# Substitutions in a minibinder against a bacterial NADH:ubiquinone oxidoreductase subunit

The target was a bacterial NADH:ubiquinone oxidoreductase 30kDa subunit domain-containing protein, or possibly one domain of it.

Target sequence: MSLSAIKQKLAEIAVRSADAASPVPLAVDTAHAVRGTDLDVTVPPERVTDAARVLDEAAFMLESITGVDFIAEGQMEVVYDYTFTASGERVAIRARVPRAKPELPTVCGIHPGANWHERETHDFFGIVFTGHPDLIPLLLPEDADFHPLRKDYGA

Starting 63-residue minibinder: MMTRDEIHERLREALLKAKKTGDFTETYELVKQLVREHPEEFPGVDPETLGQFFLYQNRYWNQ

Folding the sequences together gives this model.
């Protein structure tokens, strides 16, 4: 599946920001992005599994899941970095959730490699991937109640 | 031999430094080292895969 076909499928599920001073477009063509991606798409958090299926159908590999703490906005963002290894093409999928209840569906059922990425993201940001088969700490102590990559964590 | 408490203690200094500078490269290397040194805690885990989480933070931390 071509990047153009991926963009069309993702445009059906993308979020348009009508209120933002810097609006997030339906799908961002990032062909000139340095160090970045060829396509960057924000989707509703409940649609991350739909985006994961599009990338799986296109034979992209899920390379990373991580978080961003937008503490000033009261939000967490989850970023999924997908790569087509033969071409080096990269697609980023982003989803925003409330910081107070940072939950969205697991993509483990589509990309088995997501298992550890989601555990890592949960460890360091406290983001909950609903339906994850074993969302226990990966790197932090088993009884950890802190998330060190949150912007307000410090000692 | 090393507990998760001990792993976190070694990571803590690197994490605090990285959060100040926005550079998680030391954290990336330390996580890979910890996974390599303790394969029994991370069965079947590729050190590069687990460590890359922190390299991706270099892209996003200052947003």
């Amino acid at each position: 599946m071509s990047l153009s076909a991926i963009k069309q499928k993702l445009a059906e599920i993308a979020v348009r920001s009508a209120d933002a001073a810097s609006p997030v477009p339906l799908a961002v063509d990032t062909a000139h992005a340095v160090r970045g991606t060829d396509l960057d798409v924000t989707v509703p958090p409940e649609r991350v599994t739909d985006a994961a299926r599009v990338l799986d159908e296109a034979a992209f590999m899920l390379e990373s899941i991580t978080g961003v703490d937008f503490i000033a906005e009261g939000q967490m963002e989850v970023v999924y970095d997908y790569t087509f290894t033969a071409s080096g093409e990269r697609v980023a999928i982003r989803a925003r959730v409330p910081r107070a209840k940072p939950e969205l569906p697991t993509v483990c059922g589509i990309h088995p490699g997501a298992n550890w990425h989601e555990r890592e993201t949960h460890d360091f940001f406290g983001i909950v991937f609903t339906g994850h088969p074993d969302l226990i700490p990966l790197l932090l102590p088993e009884d950890a109640d802190f998330h060190p990559l949150r912007k307000d964590y410090g000692a | 031999m090393m507990t998760r408490d001990e792993i976190h203690e070694r990571l803590r200094e690197a994490l605090l430094k990285a959060k100040k500078t926005g550079d998680f490269t030391e954290t990336y290397e330390l996580v890979k080292q910890l996974v390599r040194e303790h394969p029994e805690e991370f069965p079947g885990v590729d050190p590069e895969t687990l460590g890359q989480f922190f390299l991706y933070q270099n892209r996003y931390w200052n947003q």

The target's site comprised strands bearing E63, T66 and D81, a helical stretch from W116 to F125, and a loop spanning L138 to Y153. All structures and binding effects described here were computed, and none was measured. Each round modified the parent sequence, meaning the best design up to that point.

## 1. Y60R and W61E

It seemed that Y60R with W61E left predicted affinity far lower. Y60 had contacted target T66, V68 and V79 and hydrogen-bonded to D81, while W61 lay against target L149 and K151. Neither replacement could be placed reliably, so the loss of aromatic packing was only a plausible cause.

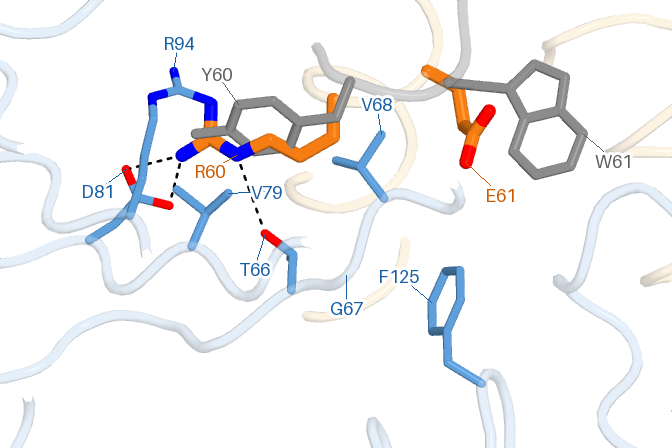
Y60R and W61E near target V68, V79 and D81, with old side chains gray, new ones orange and target residues blue. Throughout, dashed lines are the polar contacts of just the one model drawn; the description keeps to bonds found in a majority of the models.

## 2. K19Y and F53L

For the K19Y/F53L variant, predicted affinity fell relative to the parent sequence. K19 had hydrogen-bonded to the target backbone at P148, R150 and Y153, whereas tyrosine kept only the P148 bond and rested against Y153. The smaller L53 no longer reached target T121 or F124. Either loss could have mattered.

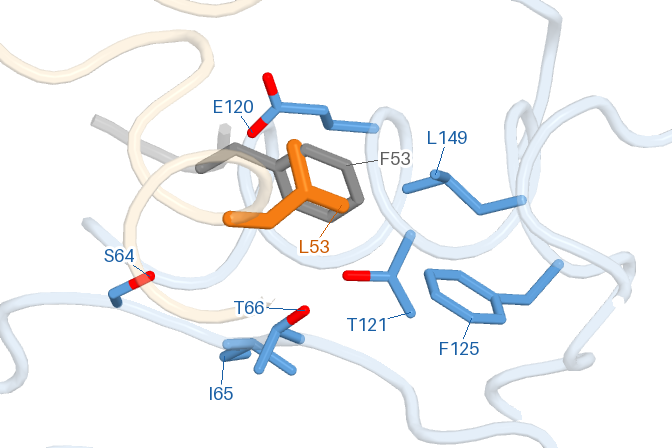
F53L with target T66, E120, T121, F125 and L149.

## 3. H8L and R59S

After H8L and R59S, the binder was predicted to hold the target about as tightly as the parent sequence, which was retained. L8 exchanged packing on target L140, P141 and F146 for a glancing contact with L139. S59 lost the salt bridge to target D81 and the backbone bond to R35, apparently at little net cost.

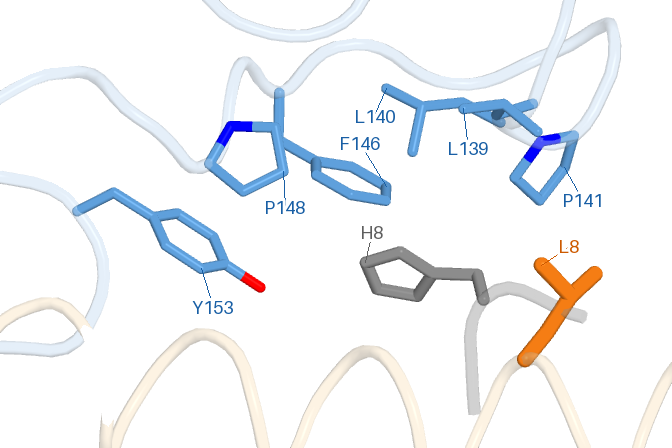
H8L with target L139, L140, P141 and F146.

## 4. L50K

Our model estimated that L50K diminished binding. Lysine contacted target E120, L138 and L139, as leucine had, and added a salt bridge to E120. That pairing may not have repaid the cost of placing a charge beside nonpolar side chains.

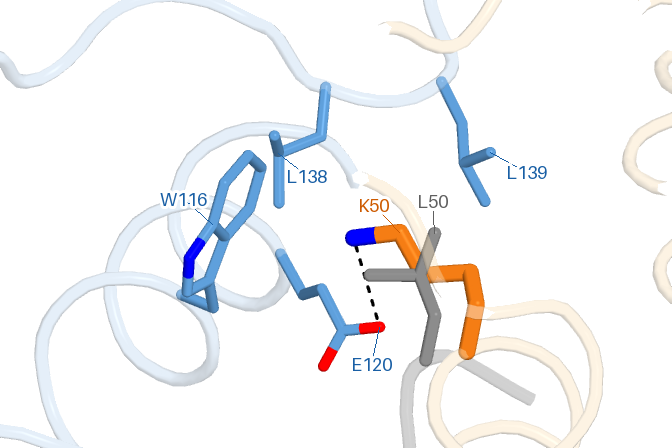
L50K with target W116, E120, L138 and L139.

## 5. Q52R and Q57M

When Q52R and Q57M were introduced, predicted binding improved, and both were carried forward. Q52 had only grazed target E63, whereas arginine packed against it, formed a salt bridge and hydrogen-bonded to its backbone. M57 gave up hydrogen bonds to target T66 and G67 but stayed against F125 and L149, nonpolar neighbours that plausibly suited methionine. The two contributions were not separated.

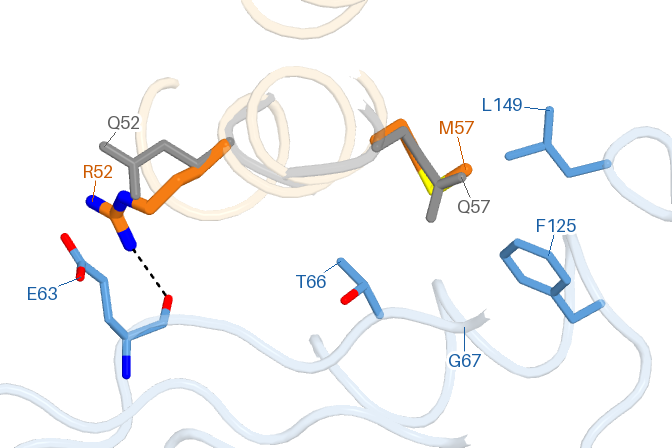
Q57M and Q52R with target E63, T66, F125 and L149.

## 6. R12L

The R12L form was predicted to grip the target more tightly and became the parent sequence. Arginine had scarcely reached target Y153, while leucine settled against target P148. A compact hydrophobic side chain probably matched the proline ring better than a long, charged one.

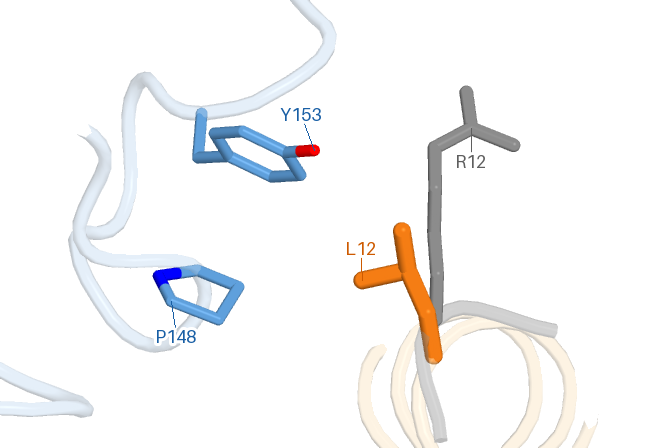
R12L with target P148 and Y153.

## 7. L16M

L16M appeared to leave computed affinity where it was, and it was not adopted. Both side chains lay against target Y153, suggesting that either hydrophobic residue could serve there.

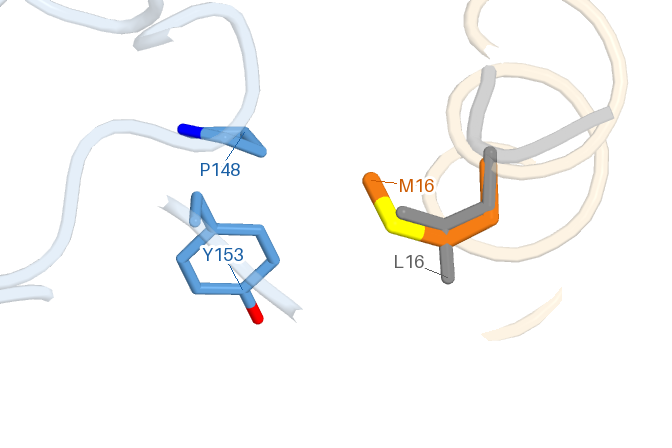
L16M with target P148 and Y153.

## 8. R52K and M57Q

For the R52K/M57Q variant, modelled affinity fell below that of the parent sequence. K52 kept the salt bridge and backbone bond to target E63 but no longer packed against it. Q57 regained its hydrogen bonds to target T66 and G67, while binder F53 lost contact with target L149. As in round 5, packing seemed to count for more than these polar bonds.

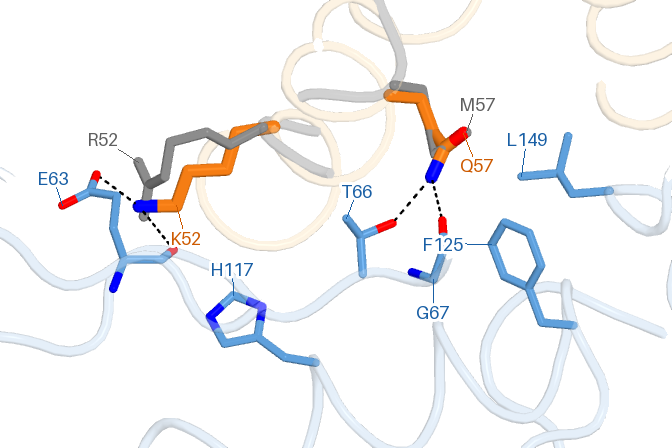
M57Q and R52K with target E63, T66, G67 and L149.

## 9. H8N and T49V

After H8N and T49V, the modelled binder held on about as tightly as the parent sequence, and neither was kept. N8 preserved the contact with target P141 but not L140. V49, like threonine, merely brushed target H117 and E120, consistent with a peripheral position.

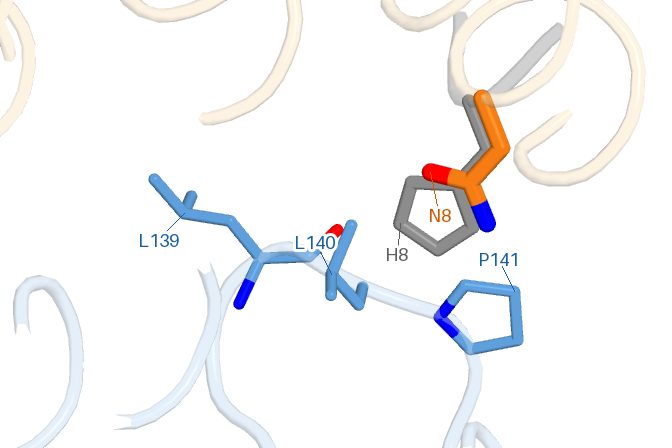
H8N with target L139, L140 and P141.

## 10. F53Y

Our model estimated that F53Y did not appreciably change binding, so phenylalanine stayed. Tyrosine gained hydrogen bonds to target T121 and the G67 backbone but lost packing on I65, F125 and L149. The gains and losses may have cancelled.

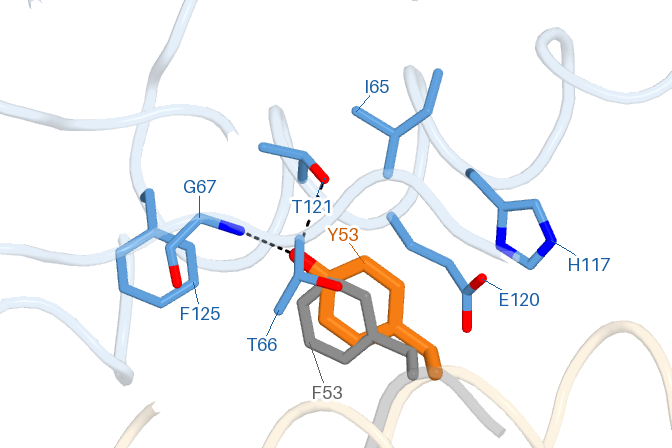
F53Y with target I65, G67, T121 and F125.

## 11. H8N and L34F

When H8N and L34F were introduced, computed binding improved, and both entered the parent sequence. N8 again kept target P141 and released L140. F34 lightly touched target L139, where leucine had made no persistent contact. Comparison with round 9 pointed toward L34F, but it was not tested alone, and so faint a contact did not explain the gain.

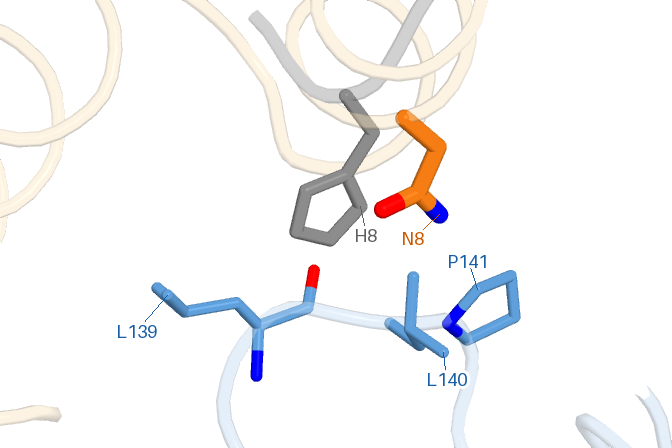
H8N beside target L139, L140 and P141.

## 12. N8W and Q63I

The N8W/Q63I form was predicted to grip the target less tightly. W8 extended beyond target P141 to L140 and F146, but binder L12 lost its contacts with target F146 and P148, suggesting crowding by the indole. Binder I63 exchanged a hydrogen bond to target R94 for marginal contact with V68 and F70, which may also have contributed.

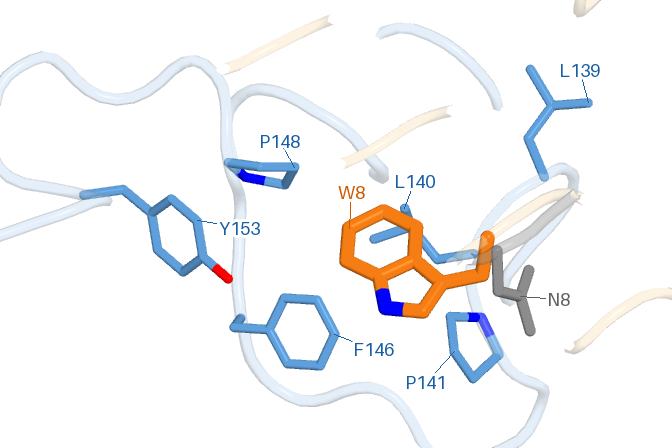
N8W with target L140, P141, F146 and P148.

## 13. F53R

F53R appeared to leave predicted affinity far lower. Arginine formed hydrogen bonds to target T66 and T121 and a salt bridge to E120, but abandoned I65, F124, F125 and L149. Given the leucine and tyrosine variants, this pocket seemed to prefer an aromatic ring.

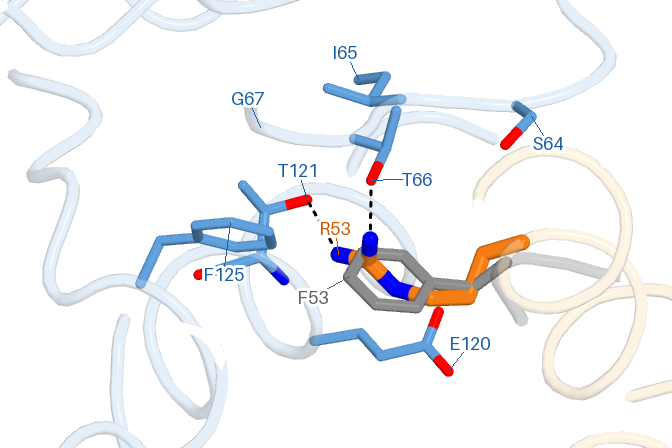
F53R with target T66, E120, T121 and F125.

## 14. L50Y and R59S

For the L50Y/R59S variant, predicted affinity fell steeply. Y50 retained target W116, E120 and L138 and added L139, while S59 lost the bridge to target D81. Three other contacts disappeared: binder P43 with target W116, binder R52 with the target E63 backbone, and binder F53 with target T121. Because R59S had been tolerated alongside H8L, displacement by the bulkier tyrosine was the likelier cause.

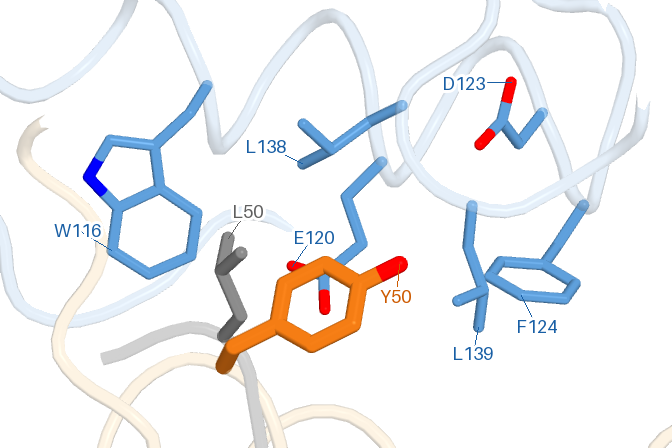
L50Y with target W116, E120, L138 and L139.

## 15. R59A

After R59A, the binder was expected to hold the target about as tightly as the parent sequence, which remained in place. Alanine removed the salt bridge to target D81 and made no lasting contact of its own, implying that the bridge contributed little.

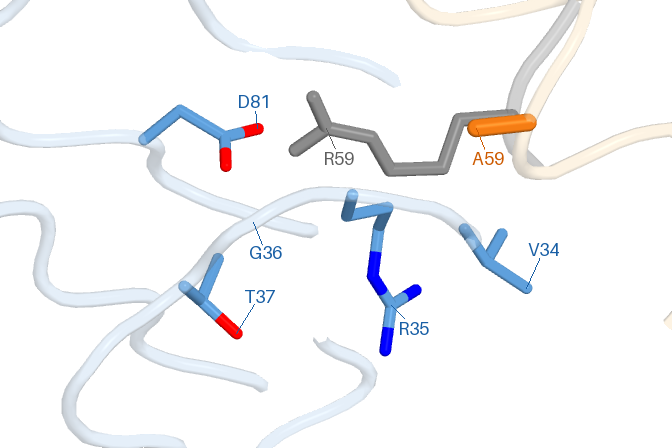
R59A with target R35, G36 and D81.

## 16. F42M and L50Y

Our model estimated that F42M with L50Y greatly diminished binding. F42 had covered target W116, L138 and L139, whereas methionine only skimmed L139. Y50 kept target E120 and gained L139 but lost W116 and L138. The binder's R52 and F53 lost the same contacts as in round 14, again implicating tyrosine, although F42M may have shared the cost.

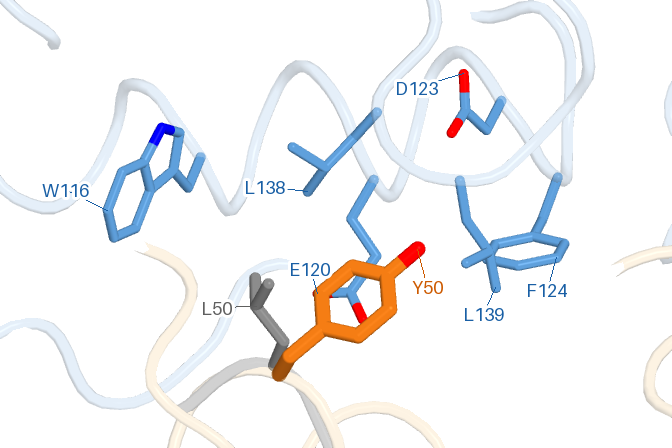
L50Y beside target W116, E120, L138 and L139.

## 17. N8W and T49S

When N8W and T49S were introduced, predicted binding weakened. S49 remained at the fringe, grazing target H117 but no longer E120. W8 again added target L140 and F146, while binder L12 again lost target F146 and P148. This recurrence with a different partner supported competition between binder positions 8 and 12.

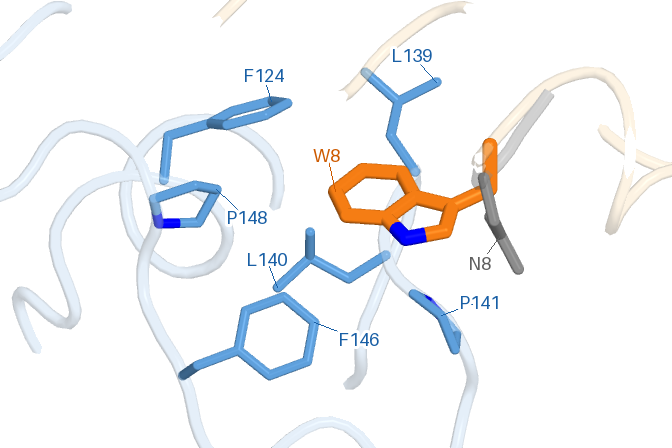
N8W beside target L140, P141, F146 and P148.

## 18. L50R and F54M

The L50R/F54M form was predicted to grip the target far less tightly. R50 kept target W116 but traded packing on E120 and L138 for an E120 salt bridge. M54 contacted target F124, as phenylalanine had. The losses at binder P43, R52 and F53 matched round 14, suggesting that position 50 accommodated larger side chains poorly, though F54M could not be excluded.

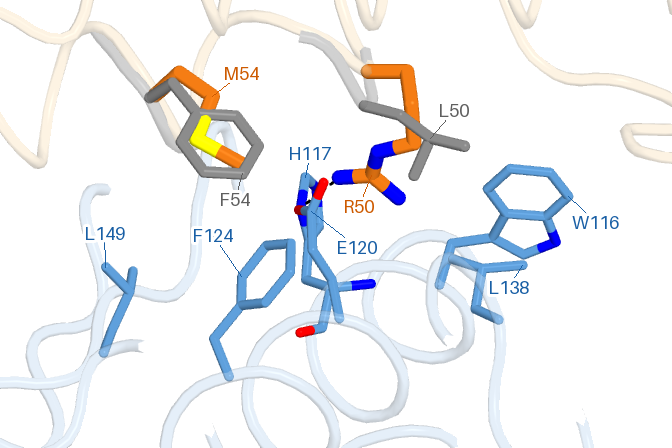
L50R and F54M with target W116, E120, F124 and L138.

## Final design and target preferences

The best design emerged from round 11 and carried H8N, R12L, L34F, Q52R and Q57M. It was predicted to bind far better than the starting design, with a confidently modelled interface.

Final sequence: MMTRDEINERLLEALLKAKKTGDFTETYELVKQFVREHPEEFPGVDPETLGRFFLYMNRYWNQ

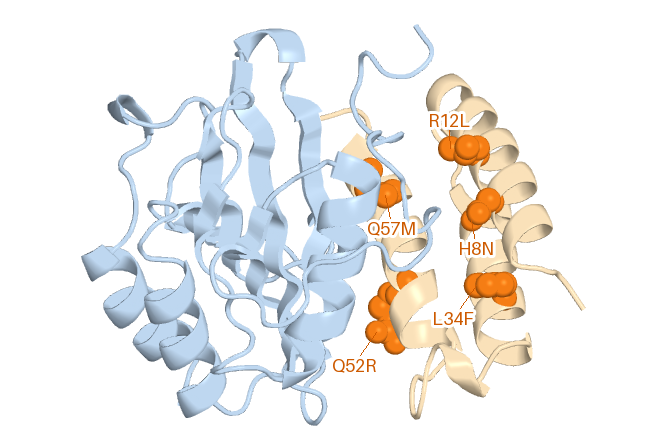
The final complex, with the target pale blue, the binder pale orange and side chains differing from the start as orange spheres.

The predictions favored a largely hydrophobic interface, with an aromatic ring at binder position 53 against target T121 and F124, and leucine at binder position 50 beside target W116 and L138. They also favored leucine at position 12 against target P148, and the pairing of R52 at target E63 with M57 at target F125 and L149. N8 with F34 helped for reasons that remained unclear. Binder F42, Y60, W61 and the backbone-binding K19 appeared worth preserving, although each was changed only alongside another residue. Binder positions 16, 49 and 59 seemed more permissive.

The predictions argued against charged or bulkier residues at binder position 50, non-aromatic residues at 53, charges replacing both aromatics at 60 and 61, and probably tryptophan at 8. Every variant that gained a salt bridge to target E120 was predicted to bind more weakly, suggesting that close nonpolar fit mattered more there than charge pairing.